# Mutations in a minibinder for the molybdopterin synthase sulfur carrier subunit

Target, from Alphaproteobacteria: MKIKLEFFGPVRDRIGDYPATLTLDACPQTLDALVATLAGQLENGGVLLDPHLRIAINDQLVTRQQTLTLGEGAHIAVLSPFSGG

Starting binder, 93 residues: SNAEAAEVEALLAELEALKQRMEARPSEETFEKYLKALLQAFRILVKMEEELKAAGGLPGGPAGRQIARLSKRLEKYYTAFFKFDPILERMRQ

In silico complex, binder last:
Amino acid sequence: MKIKLEFFGPVRDRIGDYPATLTLDACPQTLDALVATLAGQLENGGVLLDPHLRIAINDQLVTRQQTLTLGEGAHIAVLSPFSGG
Amino acid sequence: SNAEAAEVEALLAELEALKQRMEARPSEETFEKYLKALLQAFRILVKMEEELKAAGGLPGGPAGRQIARLSKRLEKYYTAFFKFDPILERMRQ
């Protein structure tokens, strides 16, 4: 399954170079599974383990209890808050 | 480009109106519009940065300063997003 990646806020610098389109090795059904998949497939993926990140799929935020329904070409946006200013 | 900058300006105005609506009366519908407008504004700014870099332009030149000014104005709405998100999460429970 191919997805499109976008990073916003401080995490955009911390992730470094990343592919705009990524083929997922798994079909994650939870937020935690998605984060683990992305962290394992990206060079600096450990930065994604920050619990303050928010993830949106096709511009809709993912909640912790939500079962994910990822489609081919889904946009995955990772948003990090600015810390302390 | 001037068209891209104008589009970001329009999104900033929309975000201000949506921010005021969220502050007065939080709702899932308003929040969804807010997030979409916020992400679209960032996408345009990222595209403008990529175009500047591809053209060999300097970050300190006129186009780079325009991108920086717009990014700084957008930062207010990005910060406010993180205030609204937990409010709506709490309302769902």

Binder helices 2 and 3 face the sulfur carrier subunit's strands and adjoining loops. There the target presents hydrophobic Phe8, Leu61, Leu79 and Phe82 alongside charged Glu6, Arg54 and Asp59. Both chains have a Phe82.

All structures and effects described here are model-based predictions, untested by experiment. Each mutant is made from, and compared with, the parent sequence, meaning the best design so far.

## E32K

Is any binding penalty predicted from E32K?

Result: None, and no bonus either. Binder Glu32, on helix 2, only grazes target Gln60. Lysine finds no lasting partner, and binder Lys36 loses its contact with target Asp59, apparently at little cost. The parent sequence stays.

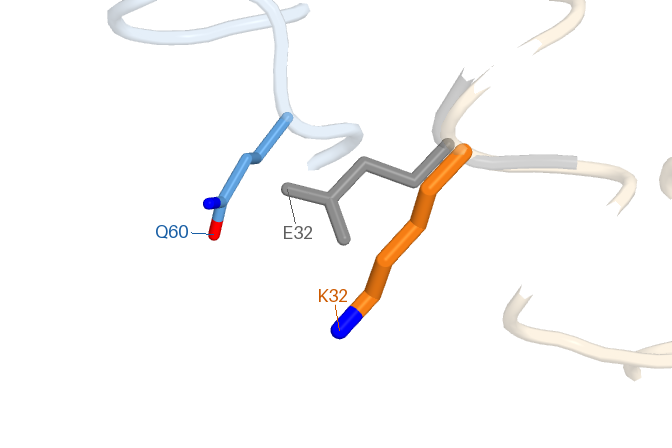
E32K beside target Gln60, with the old side chain gray, the new one orange and the target blue. These views use one predicted model apiece and draw its polar contacts as dashes; the text follows the consensus of the predictions, so the two can differ.

## D85W

Does D85W make the modelled binder–target association less stable?

Result: No, stability is about the same. On helix 3, binder Asp85 forms a salt bridge with target Arg54, whereas tryptophan lies against target Arg54, Leu61 and Thr63. The added packing may just offset the lost charge pair. The mutation is not kept.

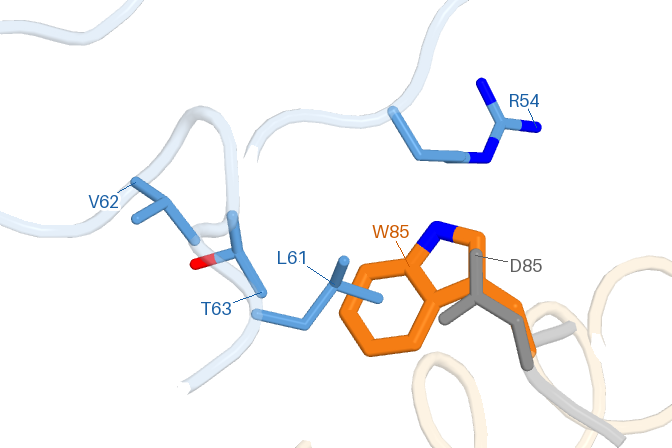
D85W with target Arg54, Leu61, Val62 and Thr63.

## F42I + F82Y

True or false: with F42I + F82Y, the binder is predicted to bind less well than the parent sequence.

Result: True, far less well, and both are dropped. On helix 2, isoleucine preserves binder Phe42's contact with target Phe8. On helix 3, tyrosine still meets target Arg54, Ser80 and Pro81, but trades packing against Leu79 for hydrogen bonds to the Leu79 and Ser80 backbone. These may not repay the cost of burying a hydroxyl, though the smaller Ile42 could also contribute.

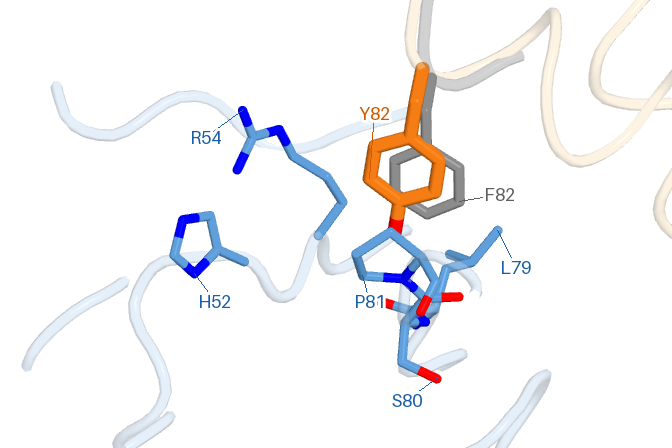
F82Y with target His52, Arg54, Leu79, Ser80 and Pro81.

## Y78N

Is any binding penalty expected from Y78N?

Result: None; it is a bonus, and this mutant becomes the parent sequence. Binder Tyr78, on helix 3, covers target Phe8, Gly9, Leu79, Ser80 and Phe82, hydrogen-bonding to the backbone of Phe8 and Ser80. Asparagine keeps only the Ser80 bond and the Phe82 contact.

Meanwhile, binder Phe42 reaches target Leu79, and binder Arg43 and Val46 reach target Phe8. The smaller residue may let helix 2 settle closer.

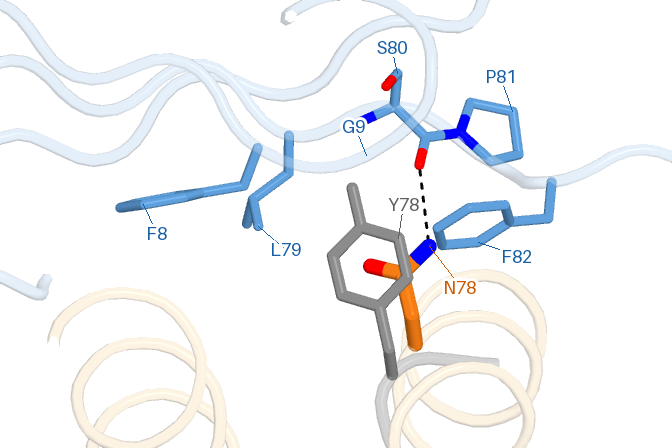
Y78N with target Phe8, Gly9, Leu79, Ser80, Pro81 and Phe82.

## F42Y + I44T

Does F42Y + I44T make the predicted association less stable?

Result: No, stability is much the same, and neither is kept. Tyrosine touches target Phe8 and Leu79 just as binder Phe42 does, suggesting that either ring serves. Binder position 44, also on helix 2, has no steady partner on the target as isoleucine or threonine.

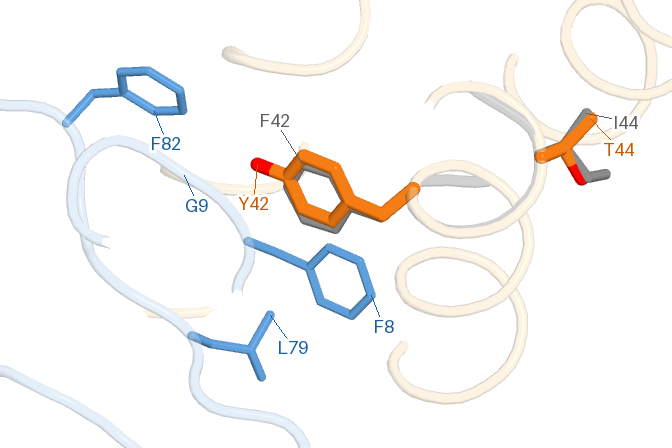
F42Y + I44T with target Phe8, Gly9, Leu79 and Phe82.

## L88I

True or false: with L88I, computed binding falls short of the parent sequence's.

Result: False; it improves, and L88I is carried forward. Neither leucine nor isoleucine at this helix 3 position steadily touches the target, and binder Leu35 loses a contact with target Gln60. The contacts do not explain the gain.

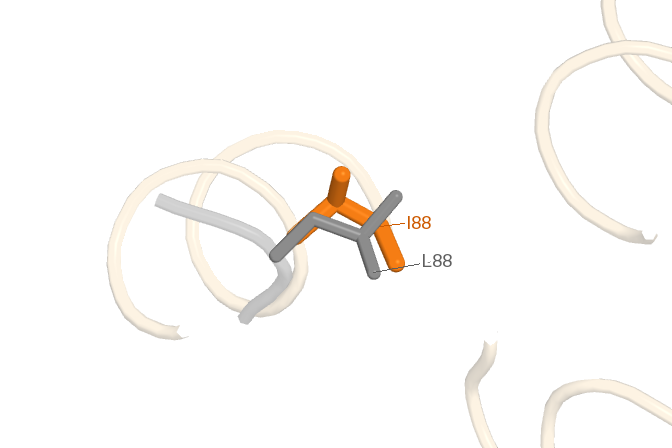
L88I, with no target residue near enough to draw.

## K83R + D85V

Is there any predicted binding penalty from K83R + D85V?

Result: None; the pair is a bonus and joins the parent sequence. Binder position 83, on helix 3, makes no lasting target contact either way. Val85 gives up aspartate's salt bridge but stays against target Arg54 and adds Leu61. Binder Arg92 now hydrogen-bonds to target Leu61's backbone and touches Thr63. Binder Leu35 regains target Gln60, while binder Phe42 loses target Leu79.

A compact nonpolar residue plausibly suits the surface beside target Leu61, but neither mutation is tested alone.

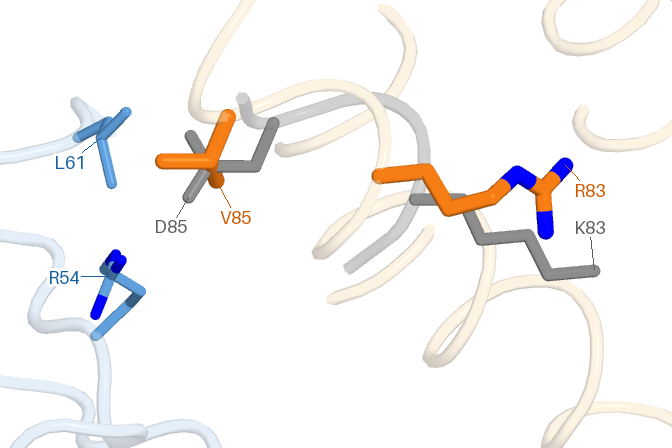
K83R + D85V with target Arg54 and Leu61.

## E32K in the updated parent sequence

Does E32K now make the modelled association less stable?

Result: No, stability is about the same. Binder Glu32 now hydrogen-bonds to target Gln60, and lysine forfeits that bond. Water may readily replace it. The parent sequence keeps glutamate.

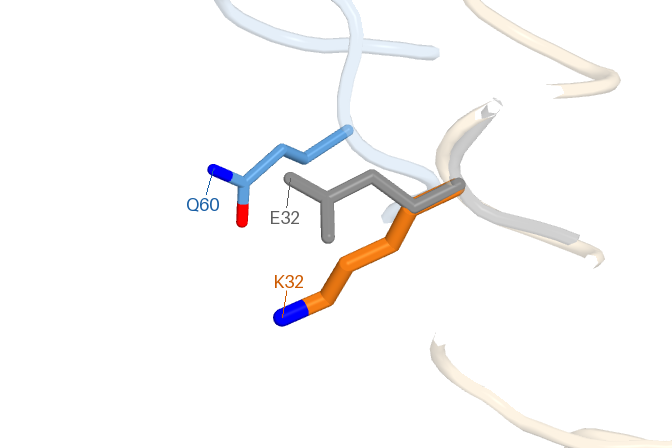
E32K with target Gln60.

## K36A + V85M

True or false: with K36A + V85M, the binder is expected to bind less well than the parent sequence.

Result: True, so both are dropped. Alanine removes the contact between binder Lys36, on helix 2, and target Asp59. Methionine meets target Arg54 and Leu61 as valine does, but binder Arg92 leaves target Thr63, while binder Phe42 regains target Leu79. Losing a positive charge near Asp59, lengthening residue 85, or both could be responsible.

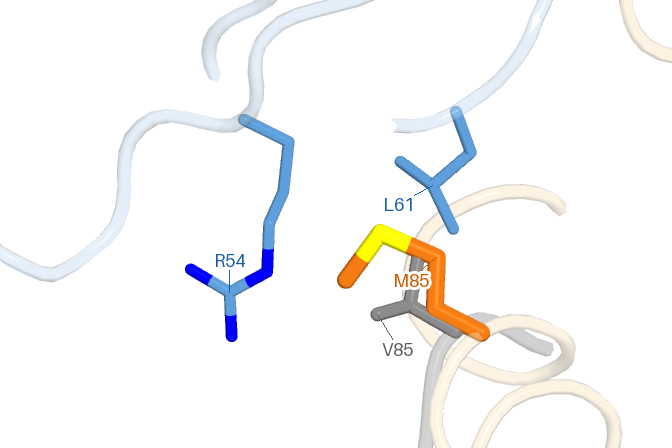
V85M with target Arg54 and Leu61.

## L39F + F82E

Is any binding penalty computed for L39F + F82E?

Result: Yes, a large one, and the parent sequence stays. On helix 2, phenylalanine keeps binder Leu39's contacts with target Phe8, Asp59 and Leu79 and adds Ala56 and Ala77. Binder Glu82 forms a salt bridge with target Arg54 and still touches Pro81, but loses the ring's packing against Arg54, Leu79 and Ser80.

Binder Phe42 and Asn78 also gain contacts, so more contacts need not mean a better design. Crowding at 39 or a partly buried charge at 82 may outweigh them.

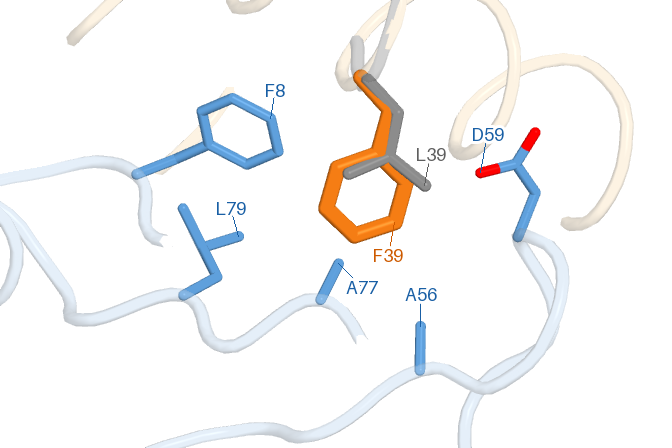
L39F with target Phe8, Ala56, Asp59, Ala77 and Leu79.

## E32P

Does E32P destabilize the predicted association?

Result: No, stability hardly changes, and proline is not kept. It removes binder Glu32's hydrogen bond to target Gln60, again suggesting that this bond is dispensable. Proline often disrupts helices but appears tolerated here.

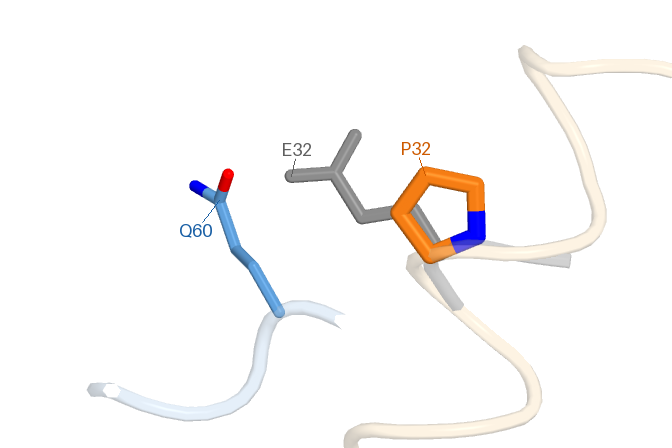
E32P with target Gln60.

## F82L + R92Q

True or false: with F82L + R92Q, predicted binding is weaker than the parent sequence's.

Result: True, and neither is kept. Binder Leu82 reaches only target Pro81, giving up Arg54, Leu79 and Ser80. Binder Gln92, further along helix 3, loses arginine's bond to the target Leu61 backbone and merely brushes Thr63. Although binder Phe42 gains target Leu79 and Phe82, the reduced reach of either new side chain could explain the decline.

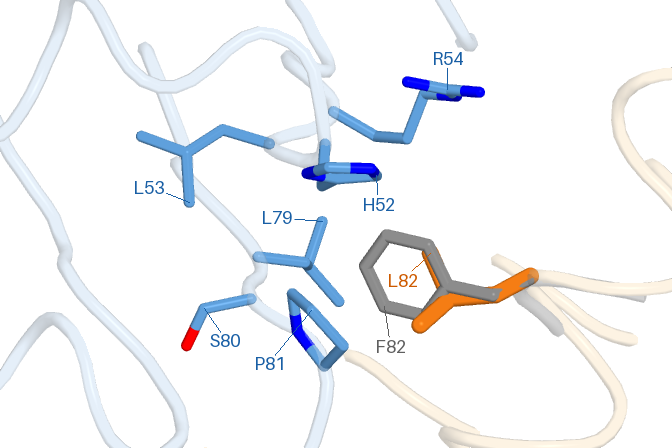
F82L with target His52, Leu53, Arg54, Leu79, Ser80 and Pro81.

## R43F + F81L

Is any binding penalty predicted from R43F + F81L?

Result: Yes, a penalty, so both are dropped. Binder Arg43, on helix 2, forms salt bridges with target Glu6 and Asp59 and leans on Phe8; phenylalanine only skims Glu6 and Phe8. Binder Phe81, on helix 3, rests against target Arg54, Leu61 and Leu79; leucine scarcely reaches Leu79. Either loss may matter, and new contacts, including a salt bridge from binder Glu89 to target Arg54, do not compensate.

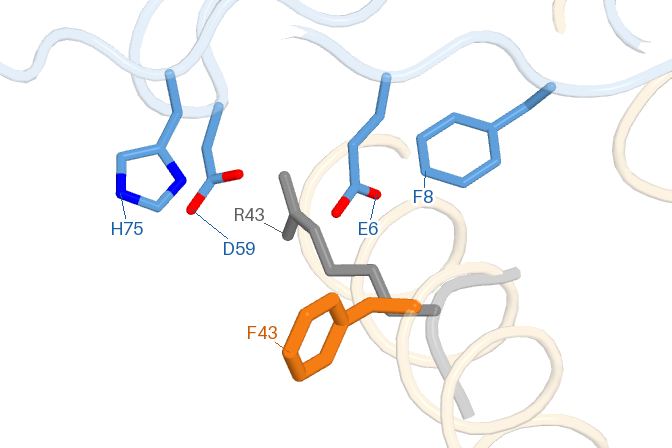
R43F with target Glu6, Phe8, Asp59 and His75.

## F81K

Does F81K make the computed association less stable?

Result: Yes, far less stable, so binder Phe81 stays. Lysine retains target Leu79, which binder Phe42 also picks up, but loses Arg54 and Leu61. This mutant isolates position 81, where a positive charge probably fits poorly among the target's leucines and beside its arginine.

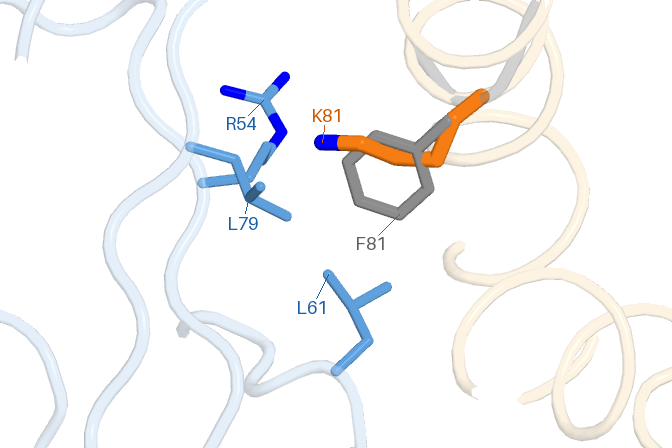
F81K with target Arg54, Leu61 and Leu79.

## N78E + F81Y

True or false: with N78E + F81Y, modelled binding falls below the parent sequence's.

Result: True, far below, and both are dropped. Binder Glu78 still touches target Phe82 but loses asparagine's bond to the Ser80 backbone. Binder Tyr81 keeps target Arg54 and Leu79 but loses Leu61. The cause could be a charge replacing a hydrogen-bonding amide, a hydroxyl entering a nonpolar patch, or both.

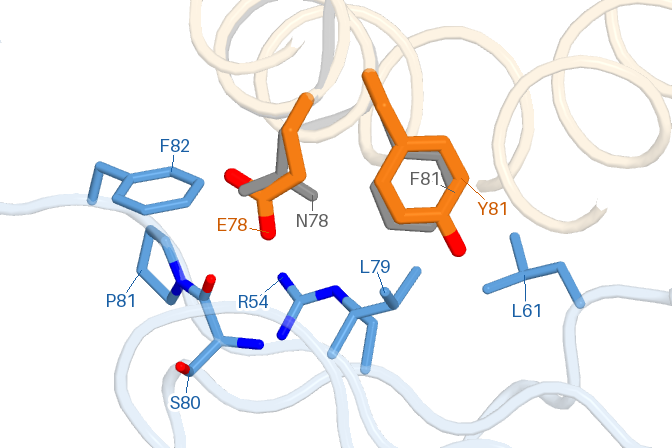
N78E + F81Y with target Arg54, Leu61, Leu79, Ser80, Pro81 and Phe82.

## E75K

Is any binding penalty expected from E75K?

Result: None, and no bonus either. Binder Glu75, on helix 3, lies against target Phe82, as does lysine. The contact probably relies on the side chain's carbon stem rather than its charge. The parent sequence stays.

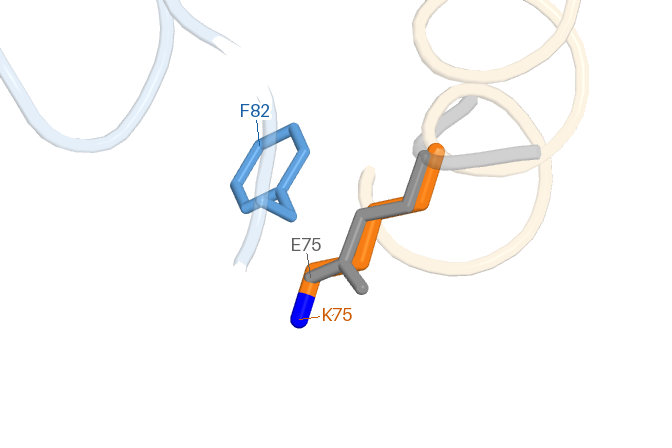
E75K with target Phe82.

## E75R

Does E75R make the predicted association less stable?

Result: No, stability is about the same. Arginine preserves binder Glu75's contact with target Phe82, consistent with a position that accepts either charge. It is not carried forward.

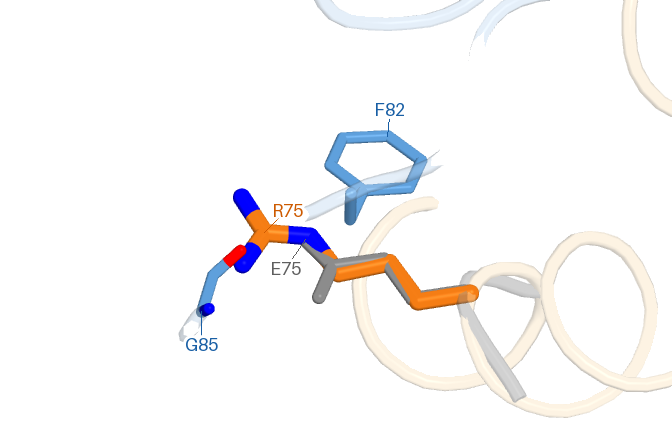
E75R with target Phe82 and Gly85.

## What the predictions favor

The best design carries Y78N + K83R + D85V + L88I. It is predicted to bind far better than the starting binder, with a confidently modelled interface.

Final sequence: SNAEAAEVEALLAELEALKQRMEARPSEETFEKYLKALLQAFRILVKMEEELKAAGGLPGGPAGRQIARLSKRLEKYNTAFFRFVPIIERMRQ

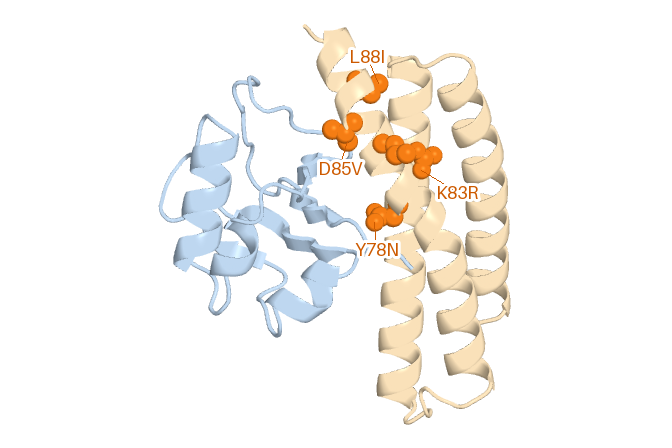
The final complex, with the target pale blue, the binder pale orange and side chains that differ from the start as orange spheres.

On binder helix 3, the predictions favor phenylalanines at 81 and 82, together covering target Arg54, Leu61 and Leu79 through Pro81. The evidence is clearest at 81, since 82 changes only alongside other mutations. They also favor a small amide at 78 that bonds to the target Ser80 backbone, and Ile88 for reasons unclear. Compact, nonpolar Val85 is favored together with Arg83, with binder Arg92 reaching the target Leu61 backbone.

On binder helix 2, the favored design sets hydrophobic Phe31 and Leu35 against target Leu61, and Leu39, Phe42 and Val46 around target Phe8. Positive binder residues meet the target's acids: Lys36 at Asp59, and Arg43 at Glu6 and Asp59. Binder positions 32 and 75 tolerate every replacement tried.

The predictions argue against lysine at binder position 81. Less certainly, because the mutations come in pairs, they disfavor shrinking or adding polarity to the rings at 81 and 82, placing an acid at 78, enlarging 39, or removing the positive charges at 36 and 43.